Reading a minibinder's interface, variant by variant

The target, a heme-degrading domain-containing protein from Saccharospirillaceae: MNPDIVSLDTLLKQESDLQFTQFDHTTGWALGELLHQRALQKQVALVIEVFAFQQVIYRVATAGAQPEQHHWVERKRASVLRFGHSTYFLGQSHAARGKVFEEKDYIDARVYAGHGGGFPLRLRNMGVIGAVTVSGLPQEEDHQWVVDALTTLLG

The starting binder, 66 residues long: HIETYLDGDDLIVFIEAERDVTQAVVDRIARAYMAEQRAKGRDGWVDVYVKLPNGFNLPKILEPDQ

Predicted starting complex, target first:
Amino acid sequence: MNPDIVSLDTLLKQESDLQFTQFDHTTGWALGELLHQRALQKQVALVIEVFAFQQVIYRVATAGAQPEQHHWVERKRASVLRFGHSTYFLGQSHAARGKVFEEKDYIDARVYAGHGGGFPLRLRNMGVIGAVTVSGLPQEEDHQWVVDALTTLLG
Amino acid sequence: HIETYLDGDDLIVFIEAERDVTQAVVDRIARAYMAEQRAKGRDGWVDVYVKLPNGFNLPKILEPDQ
């Protein structure tokens, strides 16, 4: 039995379901604000970024966030932009092969990350235009925070 | 421009497309690479990452047959 393979189908379905019909700077800012206000409400130390169209639309760190979490956000963003999948999927799909995403010869681990918390901003029928990324919780929770925010915004 | 990497039996392909293509085209490209790998006796994954002229990405990852 391989629960990581079953989880991969779920992760790919999230990416298929959570796509935008349109996206502009106002959309990106609203997504960032949703995550930010939730982090404040729950008193979670989180770094949050929304990046689209080759620019940062929203970037915030809540009380208690650490400098290294900014580095994690940048690495997760880089992975989403290069590989077009959530960073949780990238890590889990390599684990399903018995491998570690960051240890691949073509992956610079100083630049990329395969840990949950980065998610593609995808336009239907057009592709990945950006990434929404958080860091500050265990990777499964970082991932779920982003999925929940996208579900609320698109819902 | 196309760059490929072989990691054991797994093939990783990066494509910089000169024109817009659809996800359906990327899916067909990935299946063609998989068929080629099998013809060469490799039973690994095929990961295809297409970058469109506007910078958008269209990925496709194929698991080996089970």
């Amino acid at each position: 039995m391989n629960p990581d393979i079953v989880s991969l189908d779920t992760l790919l379905k999230q990416e298929s379901d959570l796509q935008f019909t349109q996206f502009d700077h106002t959309t990106g800012w609203a997504l960032g604000e949703l995550l930010h206000q939730r982090a404040l409400q729950k008193q979670v130390a989180l770094v949050i970024e929304v990046f689209a169209f080759q620019q940062v639309i929203y970037r915030v760190a809540t009380a208690g966030a650490q400098p290294e979490q900014h580095h994690w956000v940048e690495r997760k963003r880089a992975s989403v932009l290069r590989f077009g999948h959530s960073t949780y999927f990238l890590g889990q799909s390599h684990a399903a092969r018995g491998k570690v995403f960051e240890e691949k010869d073509y992956i610079d681990a100083r630049v990329y990350a395969g840990h949950g918390g980065g998610f593609p901003l995808r336009l239907r029928n057009m592709g990945v235009i950006g990434a929404v990324t958080v860091s500050g919780l265990p990777q499964e929770e970082d991932h779920q925070w982003v999925v929940d925010a996208l579900t609320t915004l698109l819902g | 421009h196309i760059e490929t990497y072989l990691d054991g039996d797994d093939l990783i392909v990066f494509i910089e497309a000169e024109r817009d293509v659809t996800q359906a085209v990327v899916d067909r490209i990935a299946r063609a690479y998989m068929a080629e790998q099998r013809a060469k006796g490799r039973d690994g994954w095929v990961d295809v990452y297409v970058k469109l002229p506007n910078g958008f990405n269209l990925p496709k990852i194929l698991e080996p047959d089970q």

The site on the target includes an exposed strand (M126 to I129), the stretch from L81 to H85, the aromatic Y106, and the positively charged R97, K99 and K104. The binder meets it mainly with its four strands, offering acidic side chains to the charges and hydrophobic ones to the rest, while its N57 hydrogen-bonds to the backbones of target L81 and V128.

All structures and outcomes here are computed predictions, not measurements. Mutations always refer to the binder, and each variant is compared with the parent sequence, the best design up to that point.

1. Do D10V, W45D, D47E and Y49M render the binder less effective? Result: Yes, it is predicted to be less effective, and the parent sequence stays. In the parent, D10 and D47 form salt bridges with target R97, D10 also reaches K99, W45 rests against L8 and R97, and Y49 against F83. The variant cannot be placed reliably on the target. Losing a charge and the aromatic rings together may be too much, but no single mutation can be blamed.

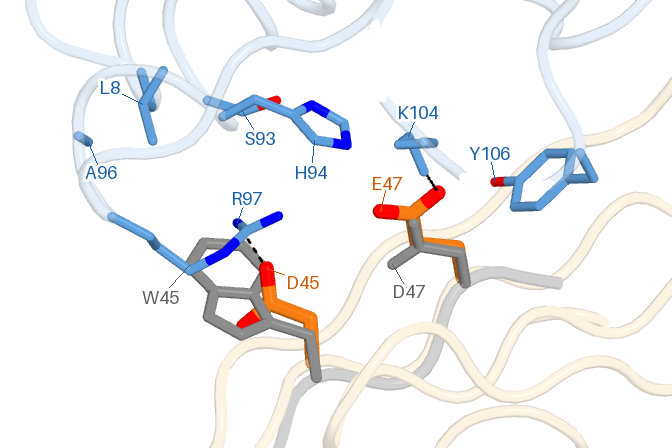
D47E and W45D near target L8, A96 and R97, with old side chains in gray, new ones in orange and target residues in blue. In every panel, a dashed line is a polar contact in that particular model; the description keeps to bonds found in a majority of the models.

2. Should we expect K51L to boost binding? Result: No, expect essentially no change, so the mutation is not kept. Neither lysine nor leucine at this strand 3 position makes lasting contact with the target, which may be why trading a charge for a hydrophobic group matters so little here.

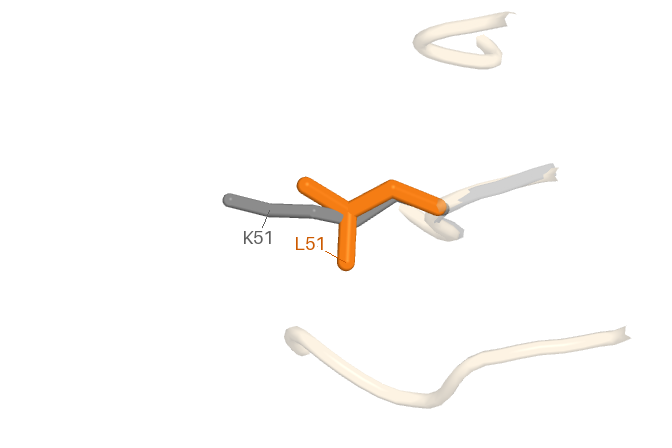
K51L, with no target residue close enough to be drawn.

3. Is the combination of Y5I, D47S, F56M and E63D an upgrade? Result: No, a predicted downgrade, and it is dropped. In the parent, Y5 lies against target Y106, D47 pairs with R97, and F56 covers M126, G127 and I129. The mutations remove those rings and that charge, while position 63, unfavorably close to target D9, stays acidic. The variant's binding geometry is uncertain, and the causes cannot be separated.

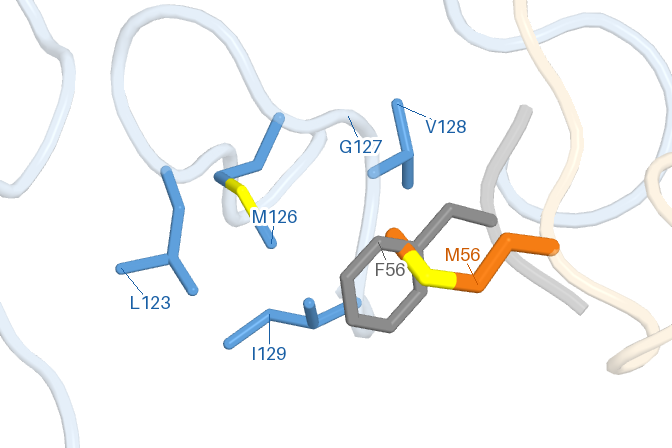
F56M beside target M126, G127, V128 and I129.

4. Do E16H and L58F weaken the binder? Result: No, it is predicted to bind better, and both mutations enter the parent sequence. On strand 4, L58 only grazes target M126 and G127, whereas F58 settles against them. Glycine has no side chain, so it leaves backbone exposed for a flat ring to cover. Position 16 stays clear of the target either way, making L58F the likelier contributor, though it is not tested alone.

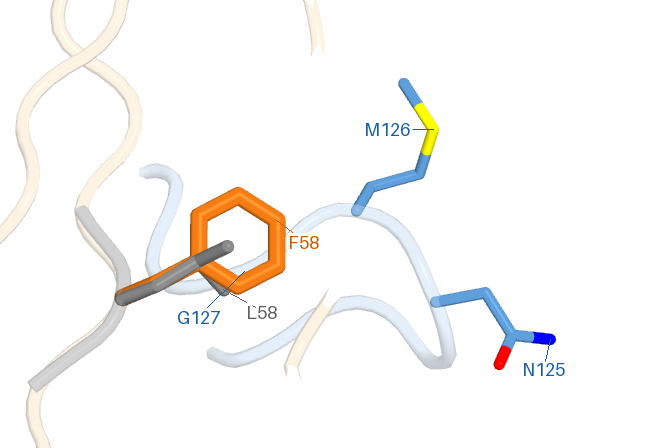
L58F next to target N125, M126 and G127.

5. Is D47L likely to boost binding? Result: No, expect a decline; D47 stays. This strand 3 aspartate forms a salt bridge with target R97, and the leucine variant has no dependable placement. Leucine is similar in shape but uncharged, so this single mutation suggests that the arginine needs its negative partner.

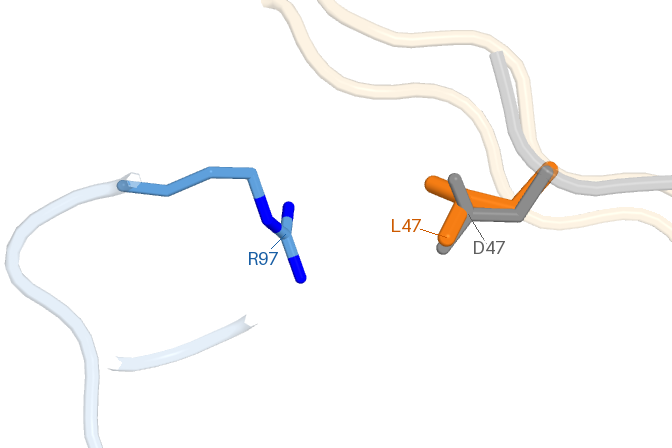
D47L facing target R97.

6. Is P59A an upgrade? Result: Yes, a large predicted upgrade, and it is carried forward. P59, on strand 4, presses against target G84 and H85, while A59 only brushes F83, G84 and H85. Elsewhere, binder W45 gains contact with target A96, and binder N57 with the side of V128. Proline is rigid and lacks a backbone NH, so a small alanine plausibly lets the strand seat better. Less contact at one position can accompany a better fit overall.

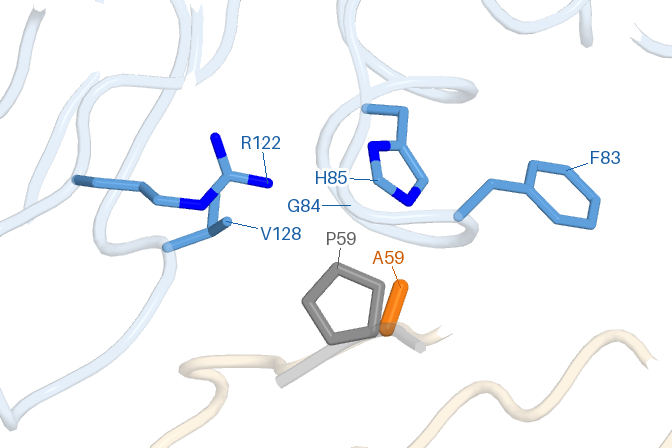
P59A beside target F83, G84 and H85.

7. Do D10W, D47E, Y49F and K51W make the binder less effective? Result: Yes, far less effective in the prediction, and none is retained. The parent's D10 and D47 pair with target R97, Y49 leans on F83, and K51 skims L81. No trustworthy complex emerges for the variant. Removing the charge at 10 while adding bulky tryptophans could disrupt both the charge pairing and the fit.

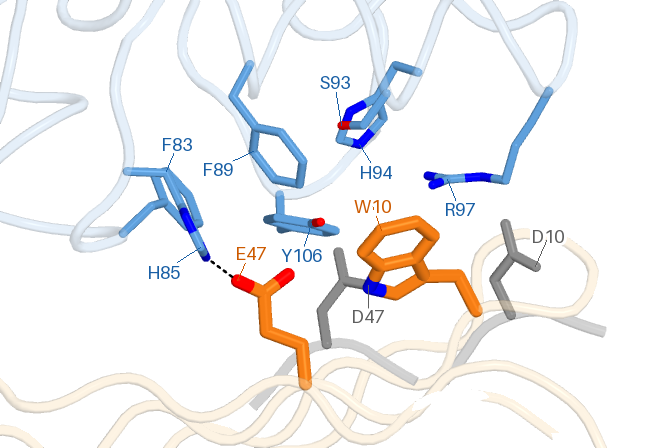
D10W and D47E among target F83, H94, R97 and Y106.

8. Should we expect a boost from E36A with F58L? Result: No, expect a steep decline, so the parent stands. Position 36, in the binder's helix, has no persistent target contact before or after. At 58, the ring's close fit against target M126 and G127 shrinks to a glancing touch, and binder N57 loses its packing against V128. This mirrors variant 4 and strengthens the case for an aromatic residue at 58.

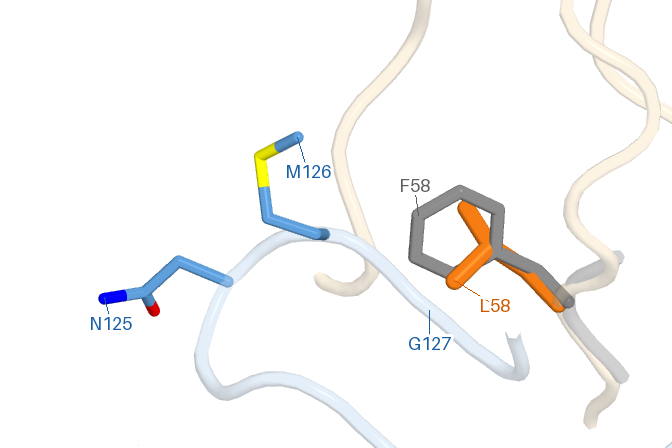
F58L next to target N125, M126 and G127.

9. Is the set T4I, G8D, D20L and E63S an upgrade? Result: Yes, a predicted upgrade, and all four join the parent sequence. In a binder loop, D8 makes a salt bridge with target K99 where glycine offered nothing. E63S removes a negative charge near target D9, presumably easing repulsion. Positions 4 and 20 remain out of contact. Either charge change could help, but the credit cannot be divided.

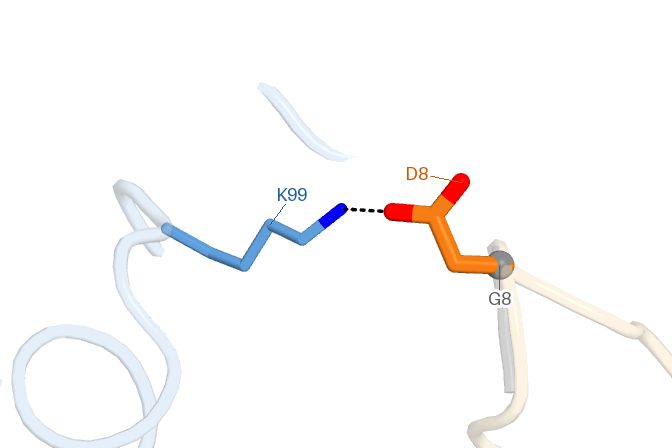
G8D near target K99.

10. Do Y5K, D10V, I12V and F56I leave the binder less effective? Result: Yes, a large loss is predicted, and the variant is discarded. In the current parent, Y5 and I12 rest against target Y106, D10 pairs with R97, and F56 nestles among F53, M126, V128 and I129. The variant finds no reliable position. Smaller side chains at 12 and 56 may cover too little, and the charge changes are unlikely to suit a positive patch.

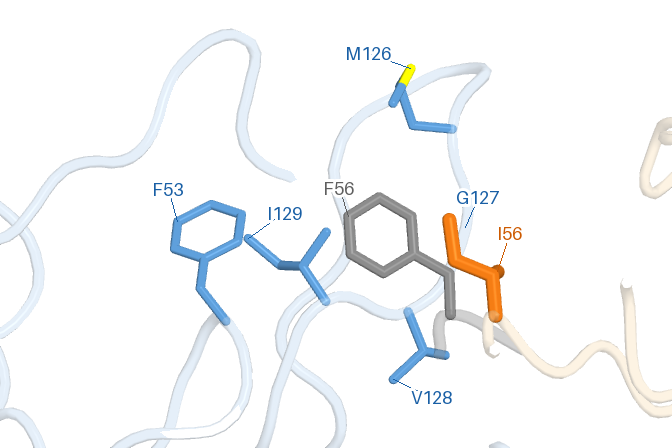
F56I among target F53, M126, V128 and I129.

11. Will K51M with F58L boost binding? Result: No, expect a sharp decline; neither is kept. In this parent, K51 hydrogen-bonds to the backbone of target L81, which methionine's side chain cannot do. L58 again makes only faint contact with M126 and G127, while binder F56 loses target F53 and binder N57 its packing against V128. F58L is the recurring suspect, so the worth of the lysine remains unclear.

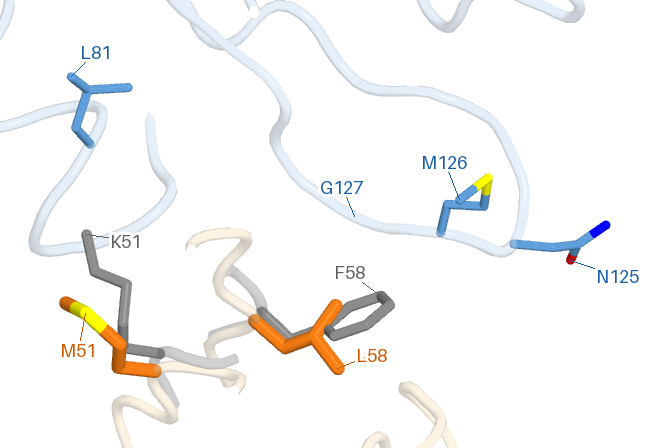
F58L and K51M near target L81, M126 and G127.

12. Do Y5S, F14L, F56W and A59L amount to an upgrade? Result: No, a major predicted downgrade, and the parent is unchanged. The variant removes rings that meet target Y106 (from 5 and 14) and R82 and F83 (from 14). It also adds bulk at 56, against the target strand, and at 59, beside G84 and H85. Its placement is too uncertain to show whether lost contact or crowding matters more.

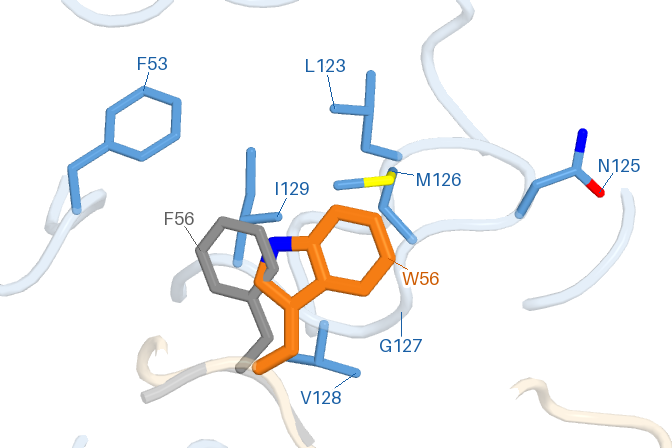
F56W near target F53, M126, V128 and I129, with the variant laid onto the earlier design's pose.

13. Do Y5E, N54I, F58L and A59S render the binder less effective? Result: Yes, much less by prediction, and they are set aside. E5 still lies against target Y106, and S59 gains a hydrogen bond to H85. However, I54 gives up a light touch on Q54, and L58 loosens from M126 and G127. The contacts of binder K51 with L81 and F56 with F53 disappear, as does N57's packing against V128. The new hydrogen bond apparently cannot offset all this.

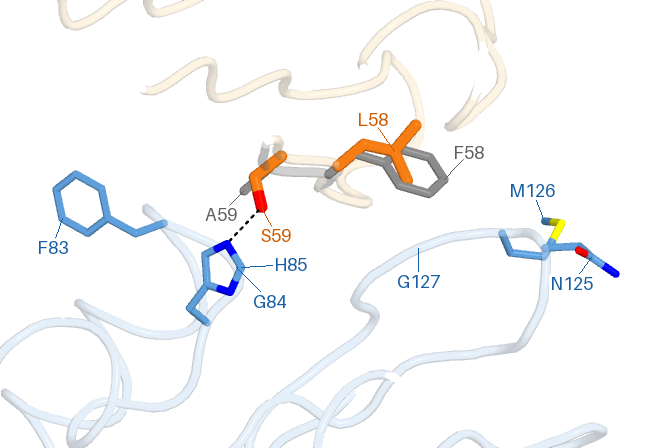
F58L and A59S near target G84, H85, M126 and G127.

14. Should D10Q, F14M, L52E and F56M be expected to boost binding? Result: No, expect a large decline, and the parent stays. D10Q neutralizes a partner of target R97, and flexible methionines replace the rings against F83 and the target strand. L52E puts a charge where leucine brushes the hydrophobic M126. Any of these could contribute, and the variant yields no credible arrangement to inspect.

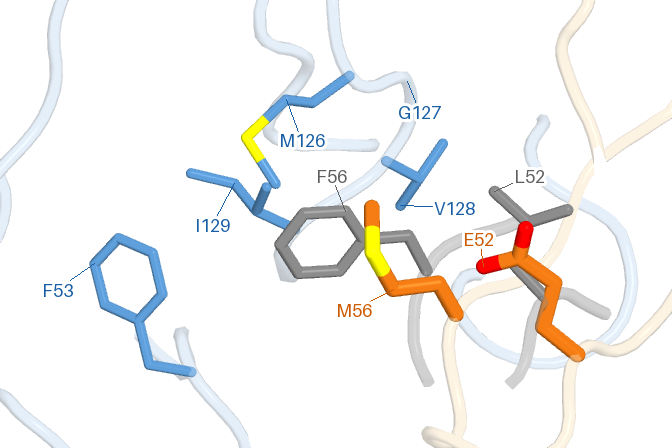
F56M and L52E near target F53, M126 and I129.

15. Is F14Q an upgrade? Result: No, a predicted downgrade, so F14 remains. From strand 2, the phenylalanine fits against target R82, F83 and Y106. Glutamine hydrogen-bonds to R82 but loses that packing. With nothing else mutated, the likely lesson is that covering these aromatic neighbors is worth more than an added polar contact.

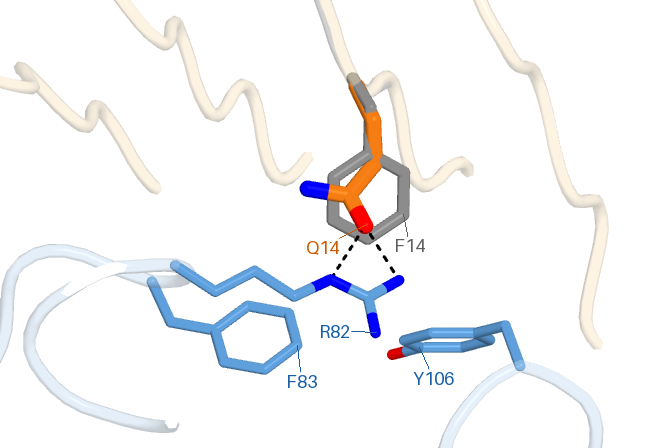
F14Q beside target R82, F83 and Y106.

16. Does A59M make the binder less effective? Result: Yes, it is predicted to be far less effective, and alanine stays. A59 sits lightly beside target F83, G84 and H85, but with methionine the binder can no longer be positioned with confidence. There is probably little room here, which also fits the outcomes with proline and leucine.

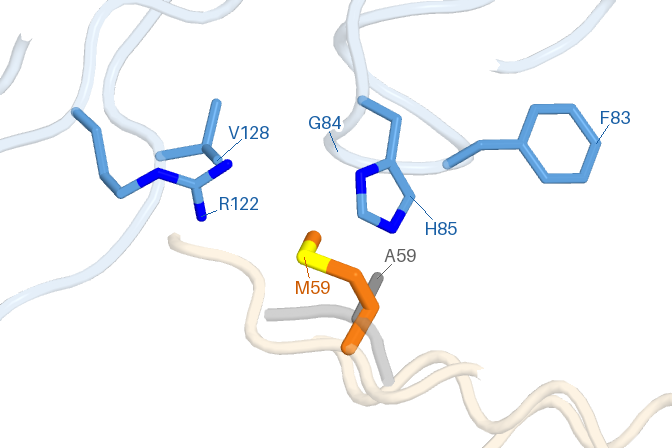
A59M beside target F83, G84 and H85.

17. Can we expect D7V, I12E, F56W and A59S to boost binding? Result: No, expect a severe decline, and none is adopted. V7 forfeits the salt bridges to target K99 and K104. E12 pairs with R97 and K104 and hydrogen-bonds to Y106, S59 bonds to H85, and W56 trades F53 for L123. Binder D10 takes up K99 as D8 lets it go, and K51 loses L81. With so many gains beside the losses, the contacts alone do not explain the size of the drop.

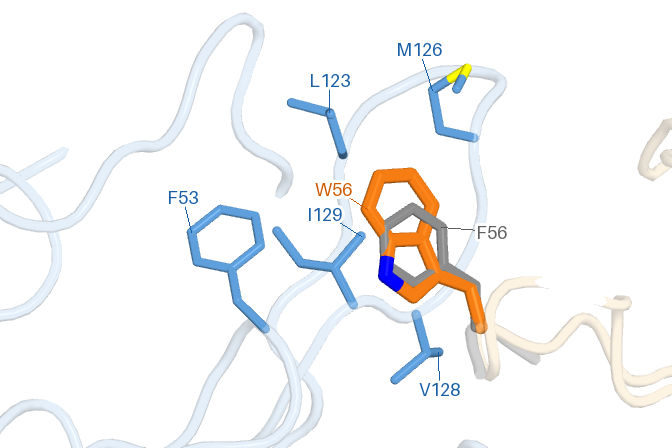
F56W among target F53, L123, M126, V128 and I129.

18. Is F58W an upgrade? Result: No, more of a sidegrade in the prediction, so F58 is retained. Tryptophan keeps the contact with target M126 and G127 and extends it to N125. This position seems to reward a flat aromatic face, with little to gain from a larger one.

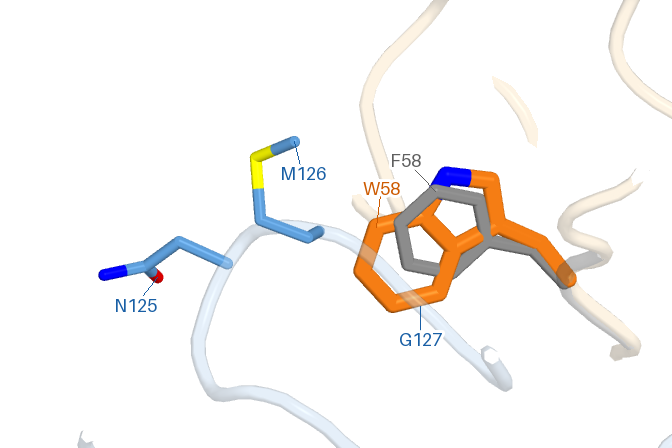
F58W against target N125, M126 and G127.

19. Do D47E and Y49H render the binder less effective? Result: Yes, weaker binding is predicted, and the parent holds. E47 preserves the salt bridge to target R97, and H49 stays against F83 while hydrogen-bonding to its backbone. Binder D7 and D10 add contacts with K99, but W45 loses A96, K51 loses L81, and N57 loses its packing against V128. A longer acid or a smaller ring may shift the binder slightly; the pair does not tell us which.

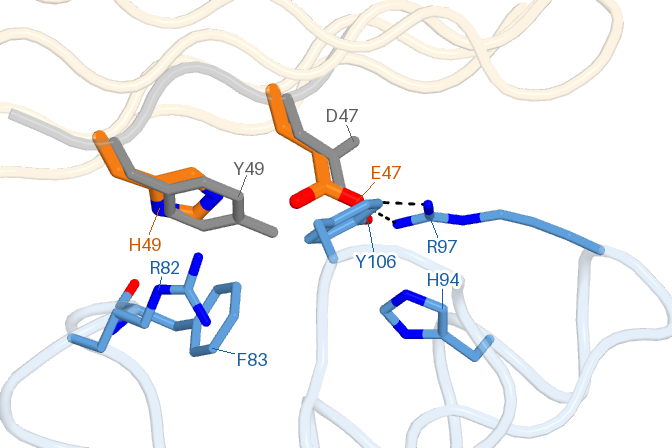
Y49H and D47E near target F83, R97 and Y106.

The best design overall is variant 9, which carries T4I, G8D, E16H, D20L, L58F, P59A and E63S. Its interface is modelled with confidence, and it is predicted to bind far better than the starting binder.

Its sequence: HIEIYLDDDDLIVFIHAERLVTQAVVDRIARAYMAEQRAKGRDGWVDVYVKLPNGFNFAKILSPDQ

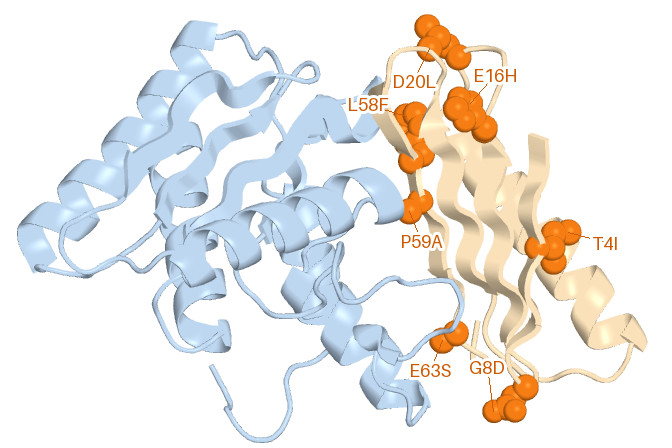
The whole final complex, with the target in pale blue, the binder in pale orange and side chains that differ from the start as orange spheres.

What does this target want from a binder? Along its exposed strand, the predictions favor an aromatic residue at binder position 58, phenylalanine or tryptophan, over M126 and G127. They favor alanine at 59, where proline and methionine each do much worse. The best design also keeps N57 for backbone hydrogen bonds and F56 for the hydrophobic patch by V128 and I129, although 57 is never varied and 56 never alone.

Around target F83 and Y106, the predictions favor phenylalanine at 14, accompanied in the best design by Y5, I12 and Y49. Facing R97, K99 and K104, they favor acidic side chains, most clearly D47, with less direct support for D7, D8 and D10. A neutral residue at 63 may suit the nearby target D9.

The changes to avoid, on these predictions, are leucine at 58, bulk at 59, loss of the charge at 47, and giving up well-seated aromatic packing for a hydrogen bond.